Biochemist: The site on this Ramlibacter response regulator transcription factor is largely helical, with greasy side chains lying among charged groups and loop backbone. How does a minibinder cover the grease without stranding polar groups?

The target: MIAPNLFPATRQAALPARAMARSVKSVVLADDHDLVRAGIQGLIELLPDVEVIAQARSGEELLALLERVRPDLVVTDIGMPGIDGVEAVTRIRARHPSLPILVLSMFDSAEMVQRAVASGANGYLTKSAAPHELQHAIGVMLTTGSYFNAAVARLLMHRVDALADDGLTDRQQEVLSLLASGLSSKEIAFQLKLSPKTIDVHRARIMERLDLRDVASLTRYAVRRGLVKA

The starting binder: MSEEEERRRRAREAIINLIRSIIRSLERRMEEAGGSLTFEEFKEALDVIARLWDLASDNTSGVEAFIELYRRWEEQ

Structural biologist: It starts by laying two helices and their connecting loop against the site. Every structure and outcome here is computed, with nothing measured in an assay. Each variant is built on the incumbent, the best design so far, and judged against it.

Biochemist: Which way does binding move with the binder's Phe42 to Val?

Structural biologist: Neither way, by prediction, so the incumbent stays. From helix 2, the ring reaches the target's Val113, Val117, Phe148, Val152 and Leu156. Valine keeps only Phe148, but the pose shifts and the binder's Met30 picks up Val152, which may compensate.

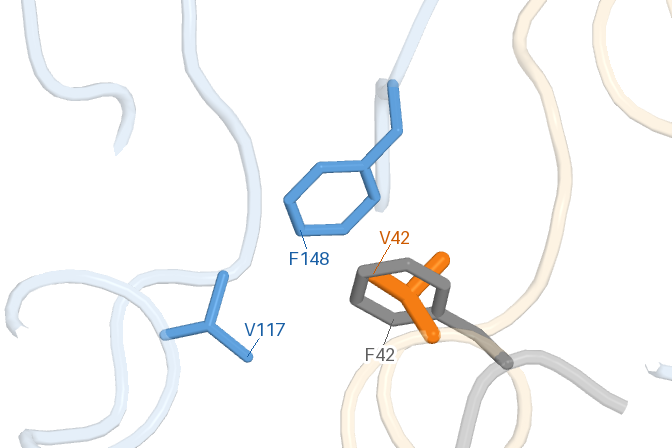
Phe42 to Val near the target's Val117 and Phe148, with the old side chain gray, the new one orange and target residues blue. The close-ups each come from a single predicted structure, whose polar contacts are dashed; the description keeps to bonds found in a majority of the models.

Biochemist: What affinity change is expected from Arg24 to Lys with Leu52 to Lys?

Structural biologist: A large decrease, and no reliable pose. Arg24, on helix 1, only grazes the target's Met157, and Leu52, on helix 2, makes no steady contact, so the contacts don't explain it.

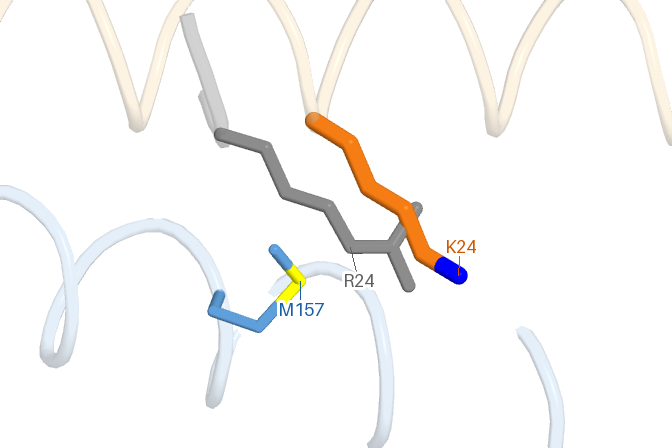
Arg24 to Lys beside the target's Met157.

Biochemist: Is Glu13 to Arg neutral for binding?

Structural biologist: Yes, it is predicted to be about neutral, and isn't kept. Neither side chain at this helix 1 position steadily touches the target, so the reversed charge has no obvious partner.

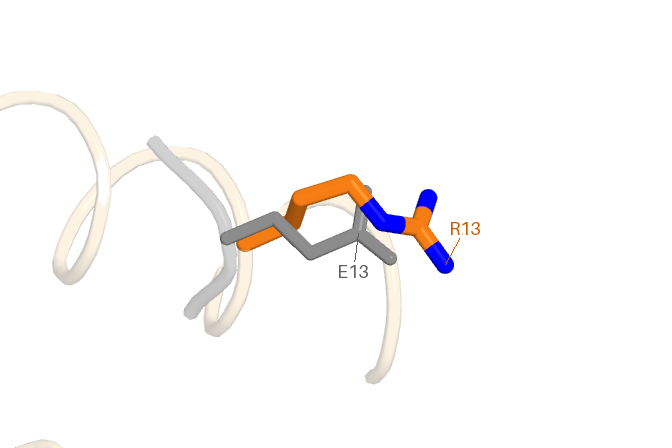
Glu13 to Arg, with no target residue near enough to draw.

Biochemist: What does Ile23 to Phe do to target engagement?

Structural biologist: Probably much weaker engagement. Ile23, on helix 1, nestles against the target's Ala153, Leu156, Met157 and Val160. With phenylalanine the model finds no convincing placement, which suggests that a rigid ring is too bulky for this patch.

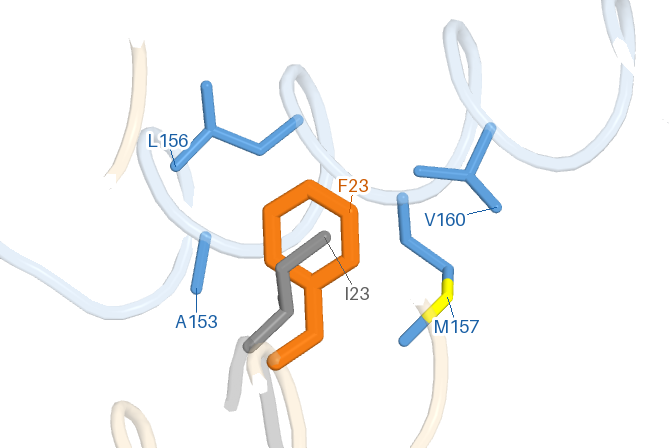
Ile23 to Phe among the target's Ala153, Leu156, Met157 and Val160.

Biochemist: Could Gly35 to Leu with Leu46 to Met give a tighter hold?

Structural biologist: No, the modelled hold is looser and the pose uncertain. In the incumbent, the loop's Gly35 hydrogen-bonds backbone to backbone with the target's Phe148, while Leu46, on helix 2, rests on the target's Gln114, Val117 and Leu156. Either substitution could be responsible.

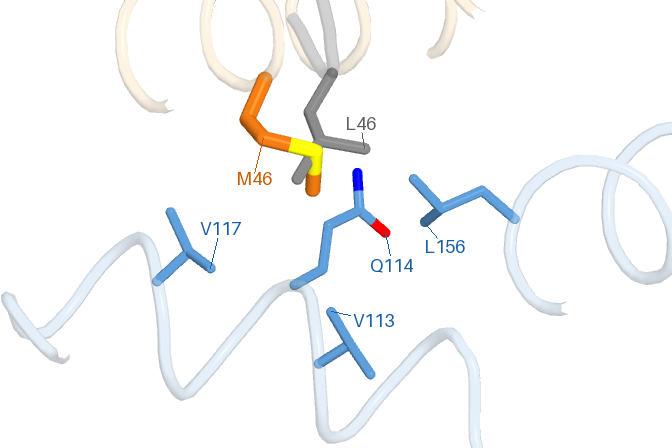
Leu46 to Met near the target's Val113, Gln114, Val117 and Leu156.

Biochemist: Would Met30 to Arg tighten or loosen the grip?

Structural biologist: Loosen it greatly, the prediction says, leaving no trustworthy pose. Met30, on helix 1, lies against the target's Phe148 and Asn149. Arginine is also long and flexible, but presumably brings charge where a nonpolar tip fits better.

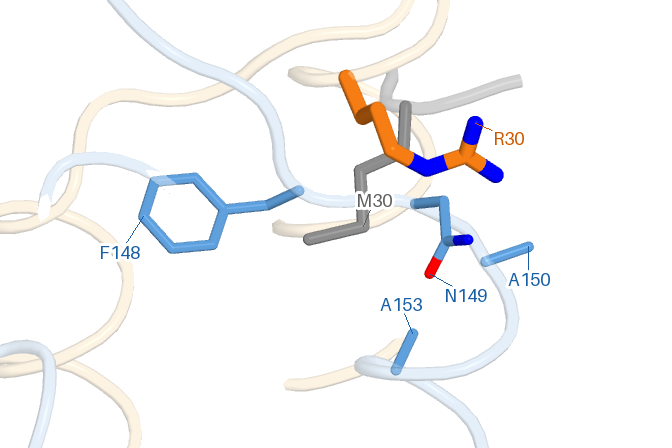
Met30 to Arg near the target's Phe148, Asn149, Ala150 and Ala153.

Biochemist: Which way does binding go with Ile23 to Phe plus Phe66 to Trp?

Structural biologist: Predicted binding deteriorates sharply, with no settled pose. Phe66, on helix 3, has no steady target contact. The ring at binder position 23 is enough alone to cause such a drop, so we learn little about tryptophan.

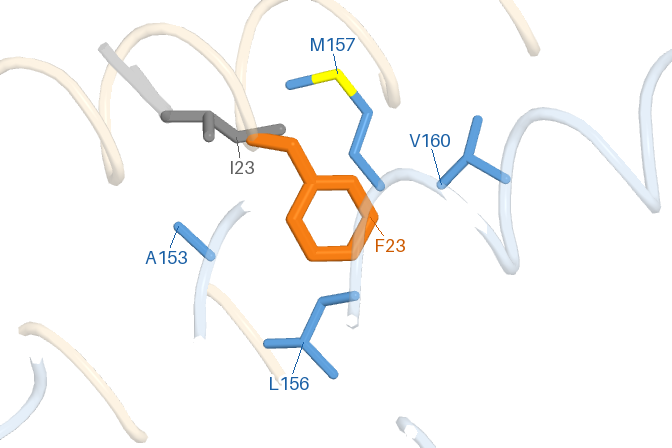
Ile23 to Phe against the target's Ala153, Leu156, Met157 and Val160.

Biochemist: What is the expected affinity change for Glu13 to Arg with Trp53 to Tyr?

Structural biologist: An increase, making this the incumbent. On helix 2, Trp53 covers the target's Arg159, Val160 and Leu163; tyrosine keeps Arg159 and Leu163. Arg13 just brushes the target's Leu168. Its earlier neutrality points toward the smaller, more polar ring, though tyrosine is never tried alone. The shifted pose also sheds contacts, including a salt bridge from the binder's Glu27 to the target's Arg154, so the gain has no clear structural explanation.

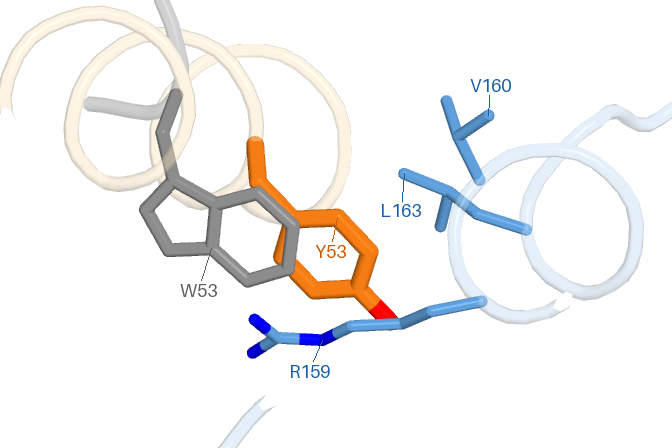
Trp53 to Tyr beside the target's Arg159, Val160 and Leu163.

Biochemist: Is Arg12 to Gly a neutral substitution?

Structural biologist: No, it is predicted to be highly detrimental, and the binder's placement becomes doubtful. Arg12 hydrogen-bonds to the backbone of the target's Leu163. Glycine has no side chain to do that and may also destabilize helix 1.

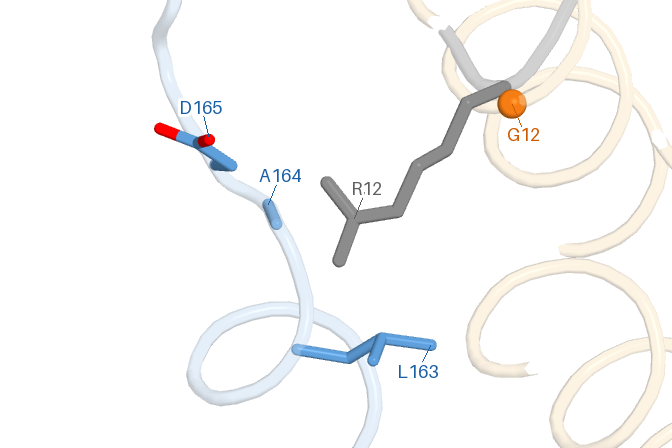
Arg12 to Gly near the target's Leu163, Ala164 and Asp165.

Biochemist: How does engagement respond to Arg13 to Phe with Met30 to Val?

Structural biologist: It probably weakens a great deal. Phe13 settles onto the target's Leu168, but Val30 touches the target's Asn149 in place of Phe148. A short, branched side chain may lack methionine's reach, although the two effects can't be separated.

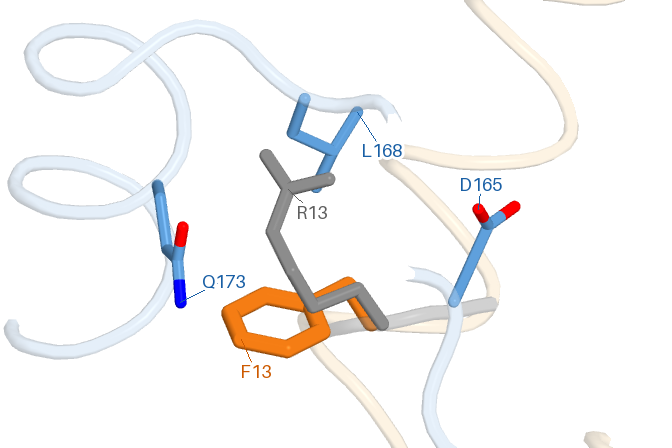
Arg13 to Phe near the target's Asp165, Leu168 and Gln173.

Biochemist: Could Leu46 to Phe tighten the hold?

Structural biologist: No, a looser hold is predicted. The ring meets the same target residues, Gln114, Val117 and Leu156, but the pose moves and the binder's Phe39 loses the target's Val117. The extra bulk seems to displace a neighbour without reaching new partners.

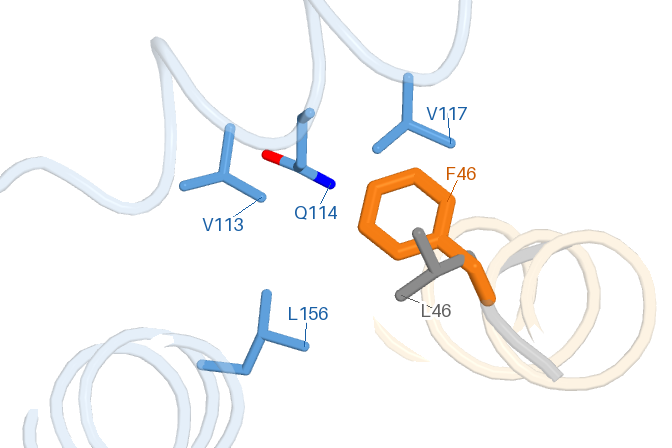
Leu46 to Phe among the target's Val113, Gln114, Val117 and Leu156.

Biochemist: Would Ser36 to Ala with Phe39 to Arg tighten or loosen the grip?

Structural biologist: Tighten it, in the model, so both carry forward. Phe39, on helix 2, lies on the target's Val117, Asn122 and Phe148. Arginine rests on Gly120 and Asn122 and hydrogen-bonds to the Val117 backbone, which a phenyl ring cannot do. In the loop, Ala36 skims the target's Val140, Thr144 and Ser146, where serine has no steady contact. The binder's Glu27 also regains its salt bridge. The new hydrogen bonding plausibly helps, but neither substitution is isolated.

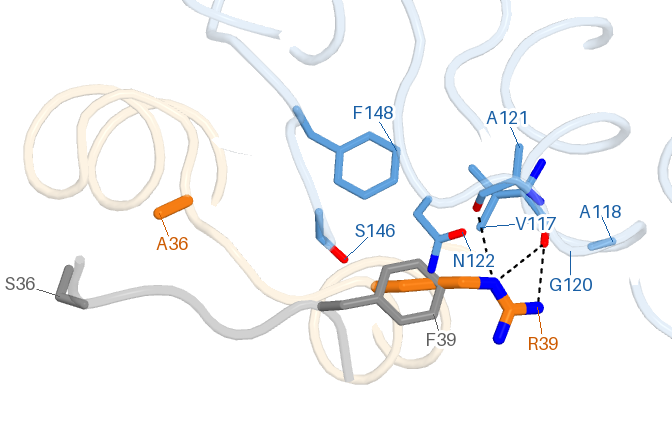
Phe39 to Arg and Ser36 to Ala near the target's Val117, Gly120, Asn122 and Ser146.

Biochemist: In which direction does Phe42 to Tyr with Leu46 to Ala take binding?

Structural biologist: Steeply downward, by prediction, with no dependable pose. Tyrosine would bring a hydroxyl into the nonpolar patch around the target's Phe148, and alanine would give up leucine's cover of the target's Val117 and Leu156. Either could be costly.

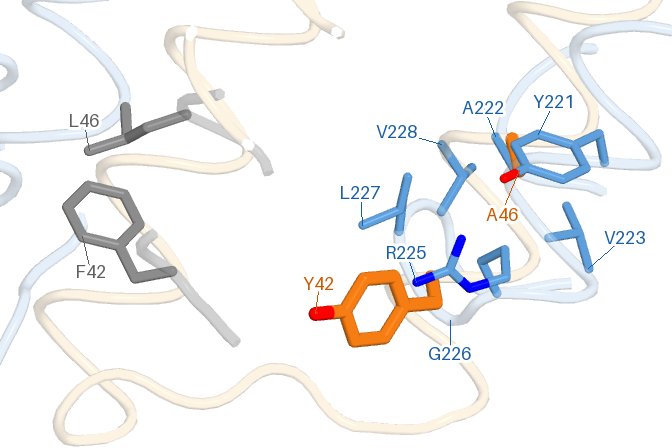
Phe42 to Tyr and Leu46 to Ala, with target residues including Tyr221, Arg225 and Leu227.

Biochemist: What should we expect for affinity from Arg20 to Leu with Ser21 to Glu?

Structural biologist: A large predicted decrease. Arg20, on helix 1, lies along the target's Met157 and forms a salt bridge with its Asp161. Leucine trades both for contact with Val160. Binder position 21 has no steady contact before or after, so I suspect the lost charge pair, though the added acid may contribute.

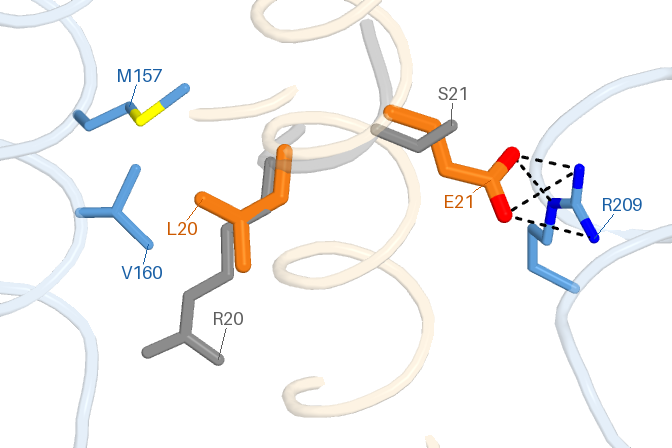
Arg20 to Leu and Ser21 to Glu near the target's Met157, Val160 and Arg209.

Biochemist: Is Gly35 to Asn neutral?

Structural biologist: No, it is predicted to be beneficial, and becomes the incumbent. Asparagine keeps the backbone hydrogen bond and adds packing against the target's Tyr147, Phe148 and Asn149. It tolerates many turn conformations that glycine adopts, which may suit this loop. The binder's Ala36 also settles onto the target's Thr144, while the Glu27 salt bridge disappears again.

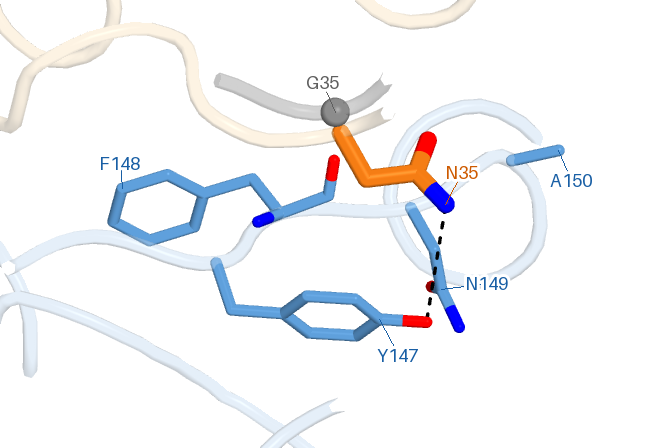
Gly35 to Asn beside the target's Tyr147, Phe148, Asn149 and Ala150.

Biochemist: What follows for engagement from Thr38 to Pro with Phe42 to Val?

Structural biologist: Probably stronger engagement, and both are kept. The loop's Thr38 only grazes the target's Ser146 and Phe148, and proline only Ser146. Val42 keeps the target's Phe148 but drops Val117 and Val152, while the binder's Phe66 gains the target's Leu218. Proline may stiffen the entry to helix 2, but valine's earlier neutrality comes from a different background, so the credit stays with the pair.

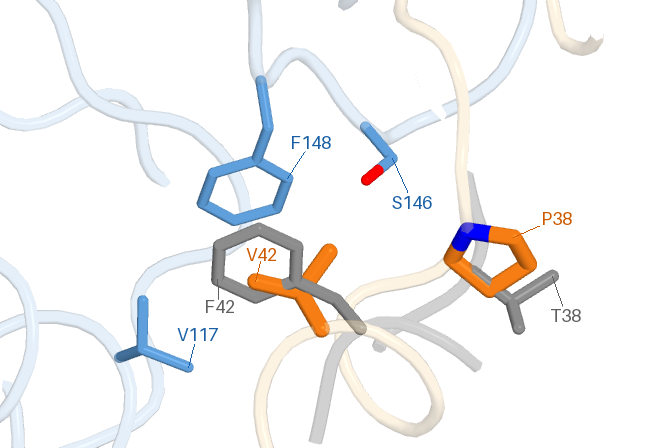
Phe42 to Val and Thr38 to Pro near the target's Val117, Ser146 and Phe148.

Biochemist: Could Ile15 to Val with Ser57 to Ala give a tighter hold?

Structural biologist: No, the computed hold stays similar, and the incumbent stands. Position 15, on helix 1, makes no steady target contact either way. Ala57 leans on the target's Leu163, which serine hardly reaches, with no evident benefit.

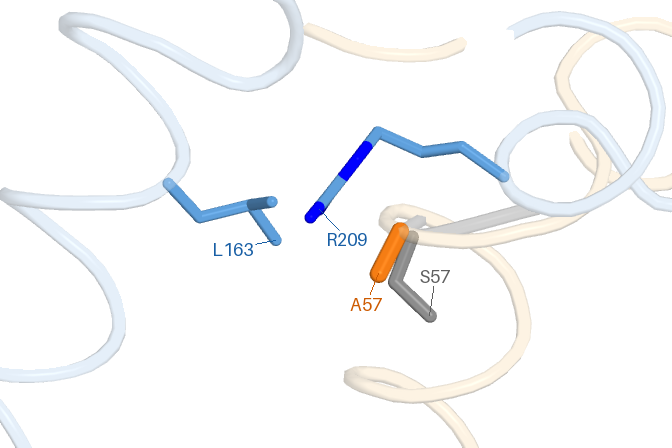
Ser57 to Ala near the target's Leu163 and Arg209.

Biochemist: Which design comes out best overall?

Structural biologist: The one carrying Arg13, Asn35, Ala36, Pro38, Arg39, Val42 and Tyr53. It is predicted to bind far better than the start, with a confidently modelled interface.

Its sequence: MSEEEERRRRARRAIINLIRSIIRSLERRMEEAGNALPREEVKEALDVIARLYDLASDNTSGVEAFIELYRRWEEQ

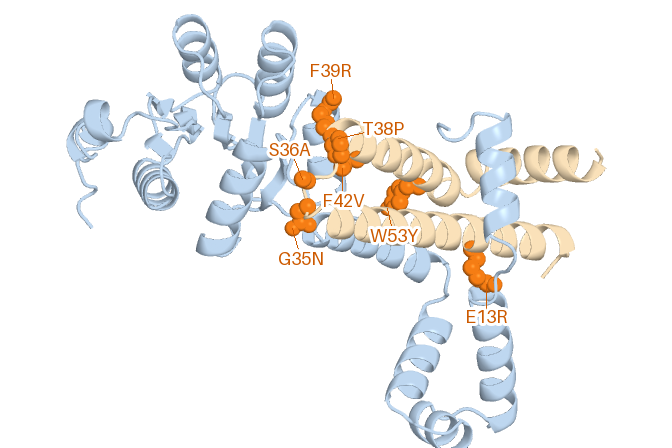
The final complex, with the target pale blue, the binder pale orange and side chains that differ from the start as orange spheres.

Biochemist: So what does this target want from a binder?

Structural biologist: The predictions favor moderately sized nonpolar side chains on its greasy patches: the binder's Ile23 against the target's Ala153, Leu156 and Met157, Leu46 against Val117 and Leu156, and Met30 against Phe148, where Val42 also suffices. Tyr53 covers the target's Arg159 and Leu163.

Around these, they favor polar groups with specific partners: the binder's Arg12 and Arg39 for the target backbone at Leu163 and Val117, Arg20 for Asp161, and a loop whose Asn35 pairs with the Phe148 backbone.

They disfavor phenylalanine at binder positions 23 and 46, arginine at 30 and glycine at 12. Leucine at 20 and alanine at 46 also look risky, though both appear only alongside another substitution.